Substitutions in a nanobody modelled against a Bacteroidota PIN domain-containing protein

The target was a PIN domain-containing protein from Bacteroidota, or possibly one domain of it: MGFKNIFLDTNILVDIVANRLPFSKNVILIFDYCERHKIKMYSSSHSIATMHYIAKRVVDEKELRSIIEDLLDTISIIAVTESILKKSLKSSHKDFEDAIQIITAQSINTMDCIITRDLKDFKFSEISVFTPDEFLNIITK

The starting binder was a nanobody (VHH): QLQLVESGGGLVQAGGSMRLSCAASRNVIKAEVGWHRQAPGKQRELVAKILGDDTDYADSVKGRFTISRDNTKNTVYLQMNSLKVEDTAVYYCAAESLVLGKIYWGQGTQVTVSS

The two are predicted to dock like this:
């Protein structure tokens, strides 16, 4: 299966930035594979802000901002716009944050999948959703 | 995008000294920074690396080369003493993100040691 564009949910960013074992190991492998195979990785401006809020509890601010600079060199950020928020409010998704992430990912027409550890939160997504383990199993075959 | 720019290379007589500089476009304190070299017809090899206060050197340069850094200038140095003809190579600066594993490379600077 040929992936060209993938969207990384907030928990994926927290896993790698805060080195949350064992999850961070799979995320590192995904980043390496995507860079070698020119698969474009995306996330949302919401995910960056939320990841900073979560990670600052365990990562020093200077270090965290340095890591975020490296992350911004590596992935593309989709701005959460007023239009995305309005569409999210009108969607059938029960959790507003999940709606924002799904609608943001959908704003890129060629988005192939969403990567998250919480599949059940994304069960109404029209775009394919995989855990890191599932995605790695697909791309390593 | 983190950018690395090497400078300080050139021609030097054997037994001489030279200092290479690697200027980073931003803070590299959360990265392992190293100098690599590639002689004509050979594979690129690690010469020296620095992470925090910890340094490590290839056996071929130990005692002759010193890696250091100035965090106020976002710059890493390679002081090369007692240069040999065998040290002739293109020298590359590399920084590896400790968290993401992303490796950034400079364009390289030529060092030529004449006998």
């Amino acid at each position: 299966m040929g992936f060209k564009n993938i969207f990384l949910d907030t928990n994926i960013l927290v896993d790698i930035v805060a080195n949350r074992l064992p999850f961070s190991k799979n995320v590192i492998l995904i980043f390496d594979y995507c860079e070698r195979h020119k698969i474009k990785m995306y996330s949302s401006s919401h995910s960056i802000a939320t990841m900073h809020y979560i990670a600052k509890r365990v990562v020093d601010e200077k270090e965290l901002r340095s890591i975020i600079e490296d992350l911004l060199d590596t992935i593309s950020i989709i701005a959460v716009t007023e239009s995305i928020l309005k569409k999210s409010l009108k969607s059938s998704h029960k959790d507003f944050e999940d709606a924002i992430q799904i609608i943001t990912a959908q704003s890129i027409n060629t988005m192939d999948c969403i990567i998250t550890r919480d599949l059940k939160d994304f069960k109404f997504s029209e775009i394919s959703v995989f855990t890191p383990d599932e995605f790695l199993n697909i791309i390593t075959k | 995008q983190l950018q690395l720019v090497e400078s300080g290379g050139g021609l030097v007589q054997a037994g001489g000294s030279m200092r290479l500089s690697c200027a980073a476009s931003r803070n590299v304190i959360k990265a392992e920074v190293g100098w690599h070299r590639q002689a004509p017809g050979k594979q690129r090899e690690l010469v020296a690396k620095i992470l925090g206060d910890d340094t490590d050197y290839a056996d071929s340069v130990k005692g002759r080369f010193t890696i250091s850094r100035d965090n106020t200038k976002n710059t890493v140095y390679l002081q090369m003493n007692s240069l040999k003809v065998e040290d002739t190579a293109v020298y590359y600066c590399a920084a590896e993100s400790l968290v993401l594993g992303k490796i950034y490379w400079g364009q390289g600077t030529q060092v030529t040691v004449s006998s």

Residues are numbered sequentially along each chain, not by an antibody scheme. Every structure, gain, loss and neutral result described here was computed rather than measured.

The site was largely helical. On the target, the acidic E63, E69, D70 and D73 lay near K62, the polar S66 and T74, and a hydrophobic patch that included I16, V17, I67 and L71. The nanobody engaged this surface through its CDR1 and CDR3 loops, while its framework residues Q1 and L2 made backbone hydrogen bonds to target D73. Each variant was made from the current lead, the best design up to that point, and compared with it.

1. R26W, S97G and Y104F were introduced together. In the starting binder, R26 formed salt bridges with target E69, D70 and D73, S97 hydrogen-bonded to D70, and Y104 to D70 and D73. The variant was less likely to bind, by the model, and was dropped. It had no reliable pose, but each substitution removed a group that had bonded to the acidic cluster, which plausibly explains the loss.

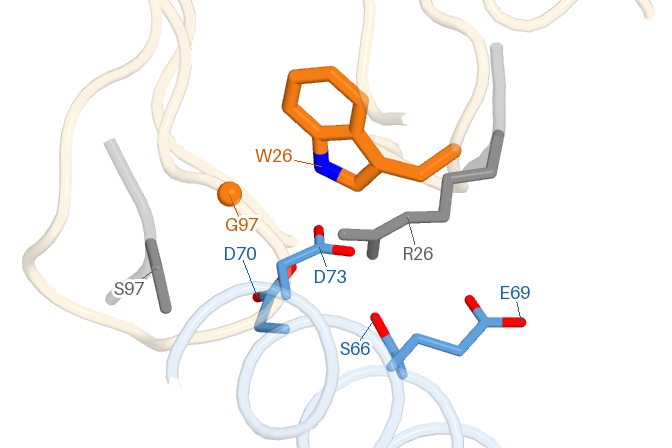
R26W and S97G overlaid on the earlier pose near target S66, E69, D70 and D73, with old side chains gray, new ones orange and target residues blue. Throughout, dashed lines are the polar contacts of just the one model drawn; the discussion ignores those that don't recur across predictions.

2. The next variant combined R26K, L100V and Y104N. Binder R26 and Y104 had engaged the acidic cluster, and L100 had rested against target I16, D70 and L71. The combination was computed to be unfavorable, and the binder could not be placed with confidence. Keeping a positive charge at position 26 was not enough here. Shorter side chains may have failed to reach their partners, although no single substitution can be blamed.

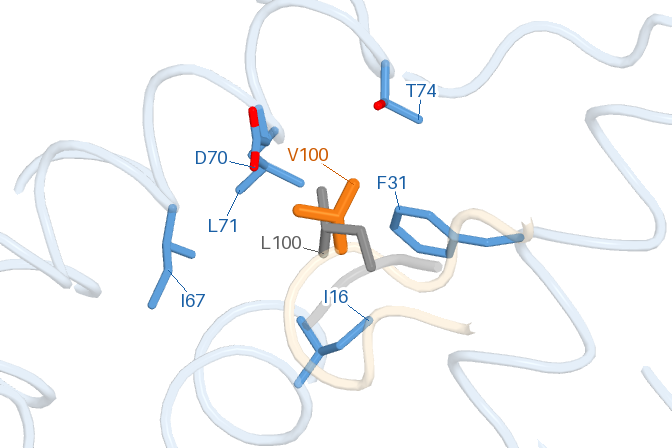
L100V among target I16, F31, I67, D70, L71 and T74.

3. R26D, K30W and V99Y replaced the binder's arginine at the acidic cluster, a lysine paired with target E63, and a valine lying against target I16 and I67. The modelled interface deteriorated, leaving no dependable pose. An aspartate facing carboxylates would be expected to repel them, though its effect cannot be separated from the added aromatic bulk.

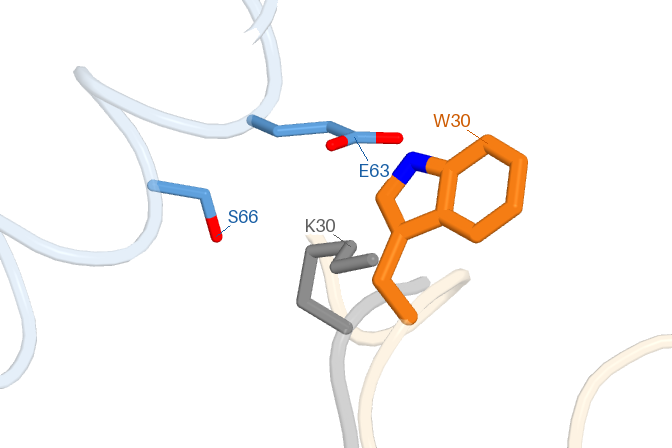
K30W overlaid on the earlier pose beside target E63 and S66.

4. Y104F was then tested alone, at the CDR3 tyrosine that hydrogen-bonded to target D70 and D73. Binding became less likely by the model, and the binder's position was uncertain. Phenylalanine keeps the ring and lacks only the hydroxyl, so the hydroxyl's hydrogen bonds probably mattered.

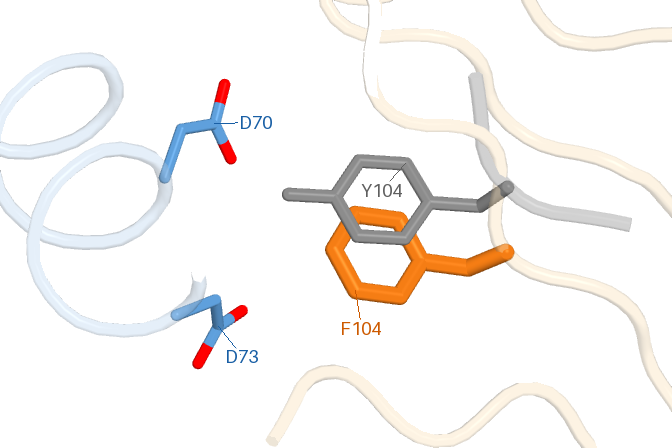
Y104F beside target D70 and D73.

5. N27F altered a CDR1 residue that only grazed target S66. The substitution was computed to be unfavorable. No trustworthy pose emerged, and so faint an original contact does not explain the loss.

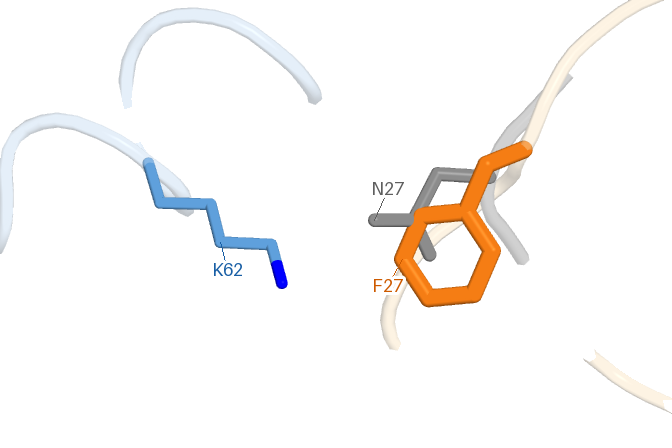
N27F near target K62.

6. S97N put an amide in place of the CDR3 hydroxyl that bonded to target D70. The modelled interface worsened, and new contacts could not be assigned. Asparagine can also donate hydrogen bonds, so its greater length or different geometry may have been the difficulty.

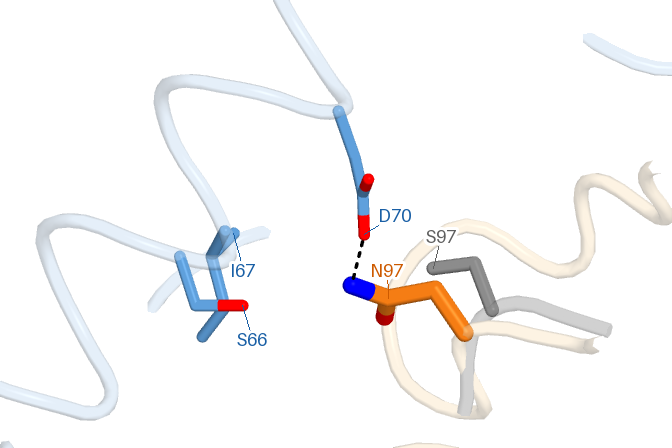
S97N with target S66, I67 and D70.

7. V99Y was made on its own, where the binder's valine touched target I16 and I67. By the model, this variant was less likely to bind, and it lacked a well-defined pose. A large ring with a polar tip may fit poorly where a compact aliphatic side chain had sat.

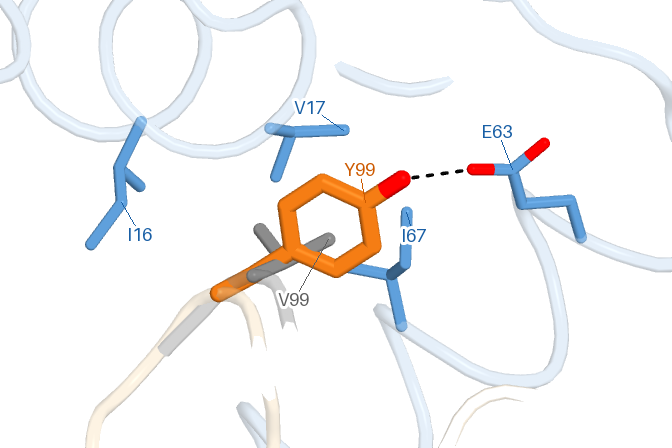
V99Y with target I16, V17, E63 and I67.

8. S97T added a methyl group to the binder serine that bonded to target D70. The computed effect was unfavorable, with no secure placement of the binder. Since the hydroxyl was retained, the result suggests little room for branching at this position.

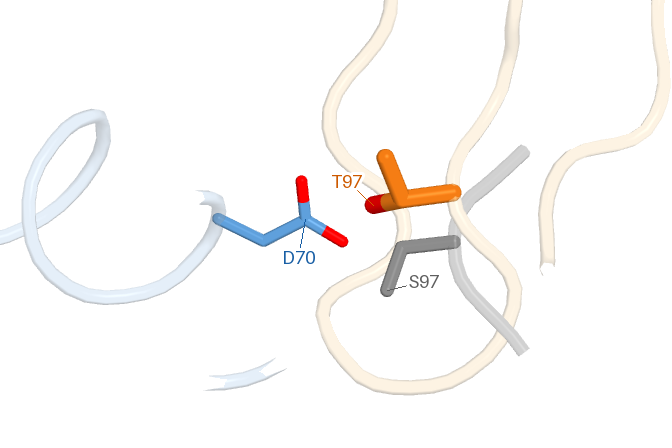
S97T beside target D70.

9. R26W, K30R and Y104F changed the binder residues that bridged to the acidic cluster, paired with target E63, and hydrogen-bonded to target D70 and D73, respectively. The modelled interface deteriorated, and its geometry was unresolved. Y104F had been unfavorable alone and could account for this, so little was learned about K30R.

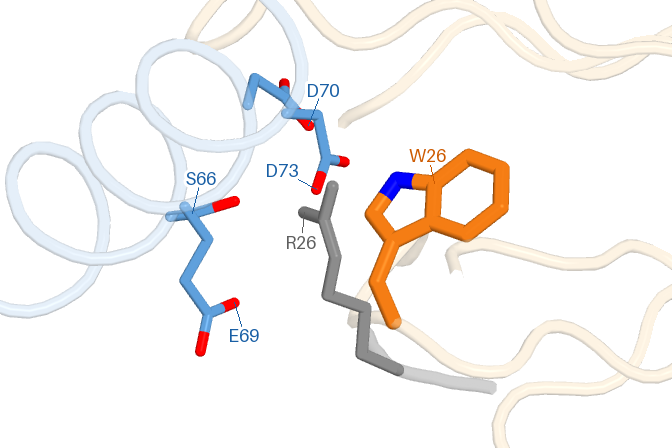
R26W overlaid on the earlier pose near target S66, E69, D70 and D73.

10. K102Q replaced a CDR3 lysine that formed a salt bridge with target E35 and lay against D73. The model judged binding less likely, so the starting design remained the current lead. There was no reliable pose to inspect, but losing a positive charge beside an acidic surface is a reasonable explanation.

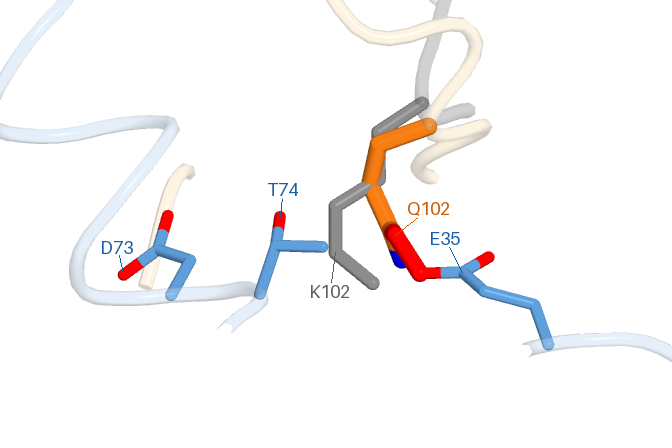
K102Q with target E35, D73 and T74.

11. A31H changed a CDR1 alanine that had no consistent contact with the target. The modelled interface improved greatly, and the variant became the current lead. Binder H31 pressed against target D70 and hydrogen-bonded to it. Nearby, binder N27 gained a hydrogen bond to target S66, and binder I29 came to touch target E63 and S66. Histidine apparently reached a carboxylate that alanine could not, and may have helped seat the whole loop.

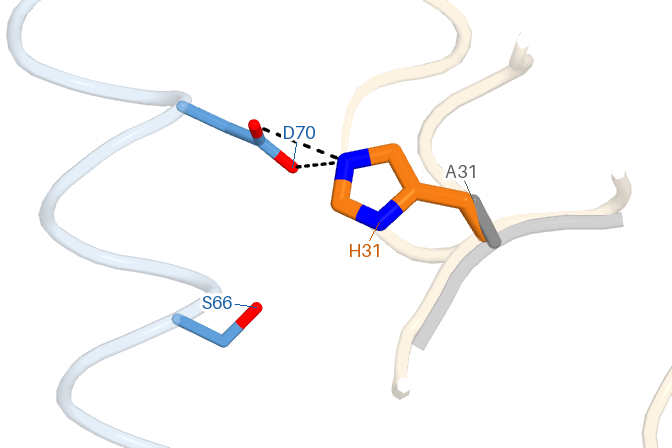
A31H beside target S66 and D70.

12. D56E lengthened an acidic CDR2 residue that made no persistent target contact. The computed effect was neutral, and the substitution was not retained. E56 likewise did not engage the target, as might be expected of a conservative change outside the interface.

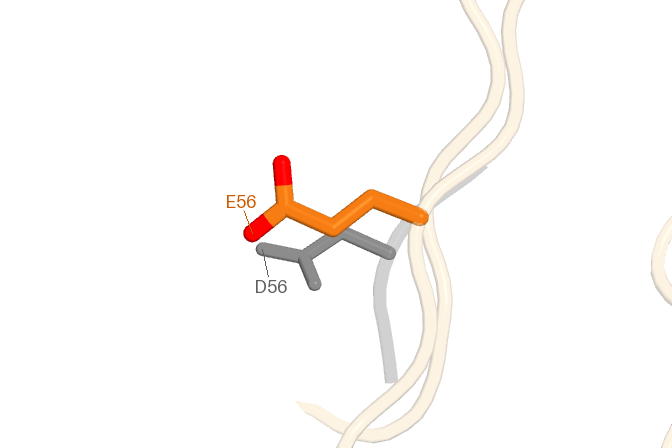
D56E, with no target residue close enough to be drawn.

13. R26Y, N27S and I29Y were combined in CDR1. In the current lead, R26 bridged to the acidic cluster, N27 bonded to target S66, and I29 touched target K62, E63 and S66. The variant was far less likely to bind, by the model, and had no credible pose despite retaining H31. Loss of the arginine's salt bridges may have contributed, but the other substitutions could share responsibility.

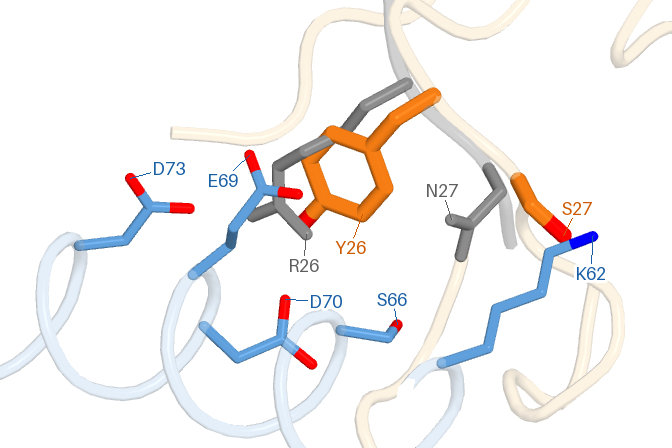
R26Y and N27S overlaid on the earlier pose near target K62, S66, E69, D70 and D73.

14. K30Y, L51D and K102R were introduced together. Binder K30 had paired with target E63 and touched I67, L51 in CDR2 had no stable contact, and K102 now only rested against target D73. The combination was computed to be favorable and became the current lead. Y30 lay along target K62, E63 and S66, whereas D51 stayed out of contact. R102 still touched target D73 and added hydrogen bonds to its backbone and to T74. Elsewhere, binder V99 gained contact with target V17, while binder N27 lost its bond to S66 and I29 its contacts with K62 and E63. The broad tyrosine ring and the arginine's extra donors plausibly outweighed these losses and that of the E63 salt bridge, although no substitution was isolated.

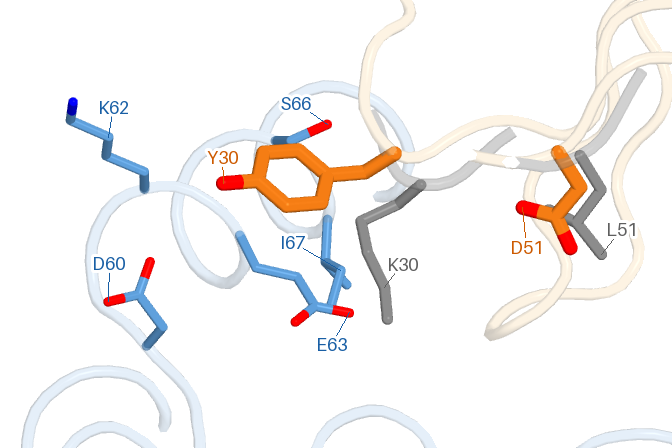
K30Y and L51D with target D60, K62, E63, S66 and I67.

15. L100I exchanged the CDR3 leucine lying against target I16, D70 and L71 for its isomer. The modelled likelihood of binding was essentially unchanged, and leucine was kept. I100 still touched I16 and D70 but no longer L71, which suggests some tolerance in the shape of this hydrophobic side chain.

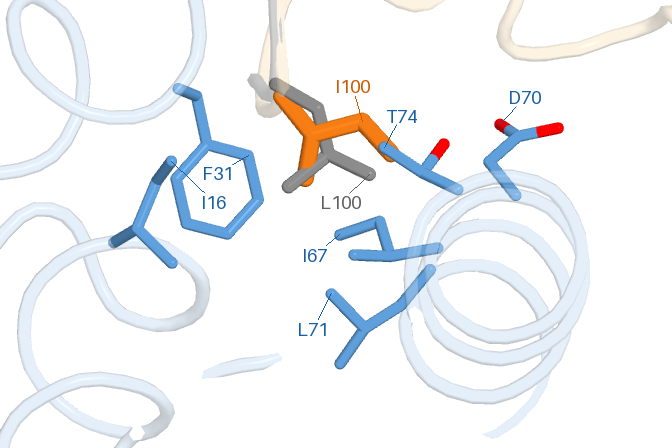
L100I among target I16, F31, I67, D70, L71 and T74.

16. S97H, V99A and L100I were combined in CDR3, where S97 bonded to target D70, V99 touched V17 and I67, and L100 touched I16, D70 and L71. The modelled interface deteriorated, and the variant was set aside. H97 bonded to target E63 instead of D70 and touched I67, A99 kept only I67, and I100 contacted I67, D70 and L71. Binder R102 also lost its bond to target T74. As L100I alone had been neutral, the cost probably came from the lost D70 bond, the reduced packing at position 99, or both.

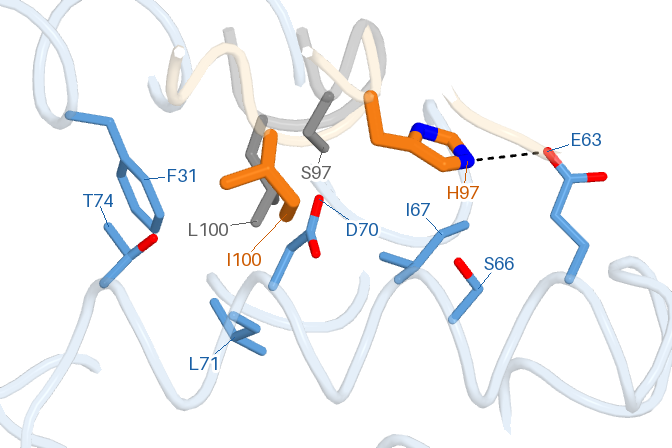
L100I and S97H with target F31, E63, S66, I67, D70, L71 and T74.

The best design overall was variant 14, carrying K30Y, A31H, L51D and K102R. Its interface was predicted with confidence, and by the model it was far more likely to bind than the starting nanobody. Its sequence was: QLQLVESGGGLVQAGGSMRLSCAASRNVIYHEVGWHRQAPGKQRELVAKIDGDDTDYADSVKGRFTISRDNTKNTVYLQMNSLKVEDTAVYYCAAESLVLGRIYWGQGTQVTVSS

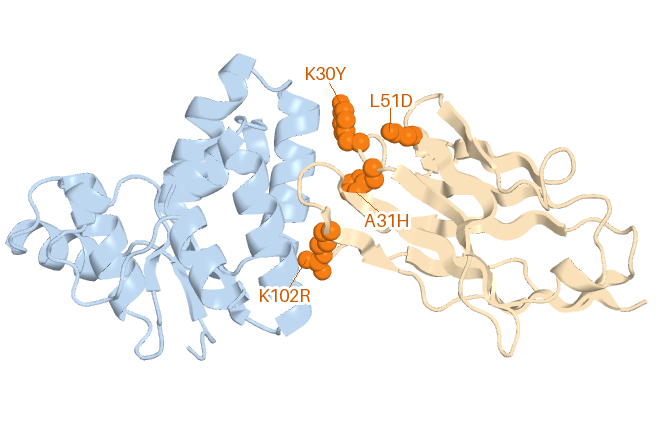
The final complex, with the target pale blue, the binder pale orange and the side chains that differ from the start as orange spheres.

Taken together, the predictions favored a binder that surrounded target D70 and D73 with hydrogen-bond donors and positive charge. The clearest evidence was for histidine at binder position 31, a small unbranched serine at 97 and the tyrosine hydroxyl at 104, with a basic residue at 102. Arginine at 26 was supported by its salt bridges and by the poorer predictions for every variant lacking it, although it was never changed alone. The hydrophobic patch was best met by valine at 99 and by leucine or isoleucine at 100. Tyrosine at 30 and arginine at 102 were favored only as part of a set that included D51. The predictions argued against removing donors or positive charge from the acidic cluster, enlarging position 97, and placing phenylalanine at 27 or tyrosine at 99.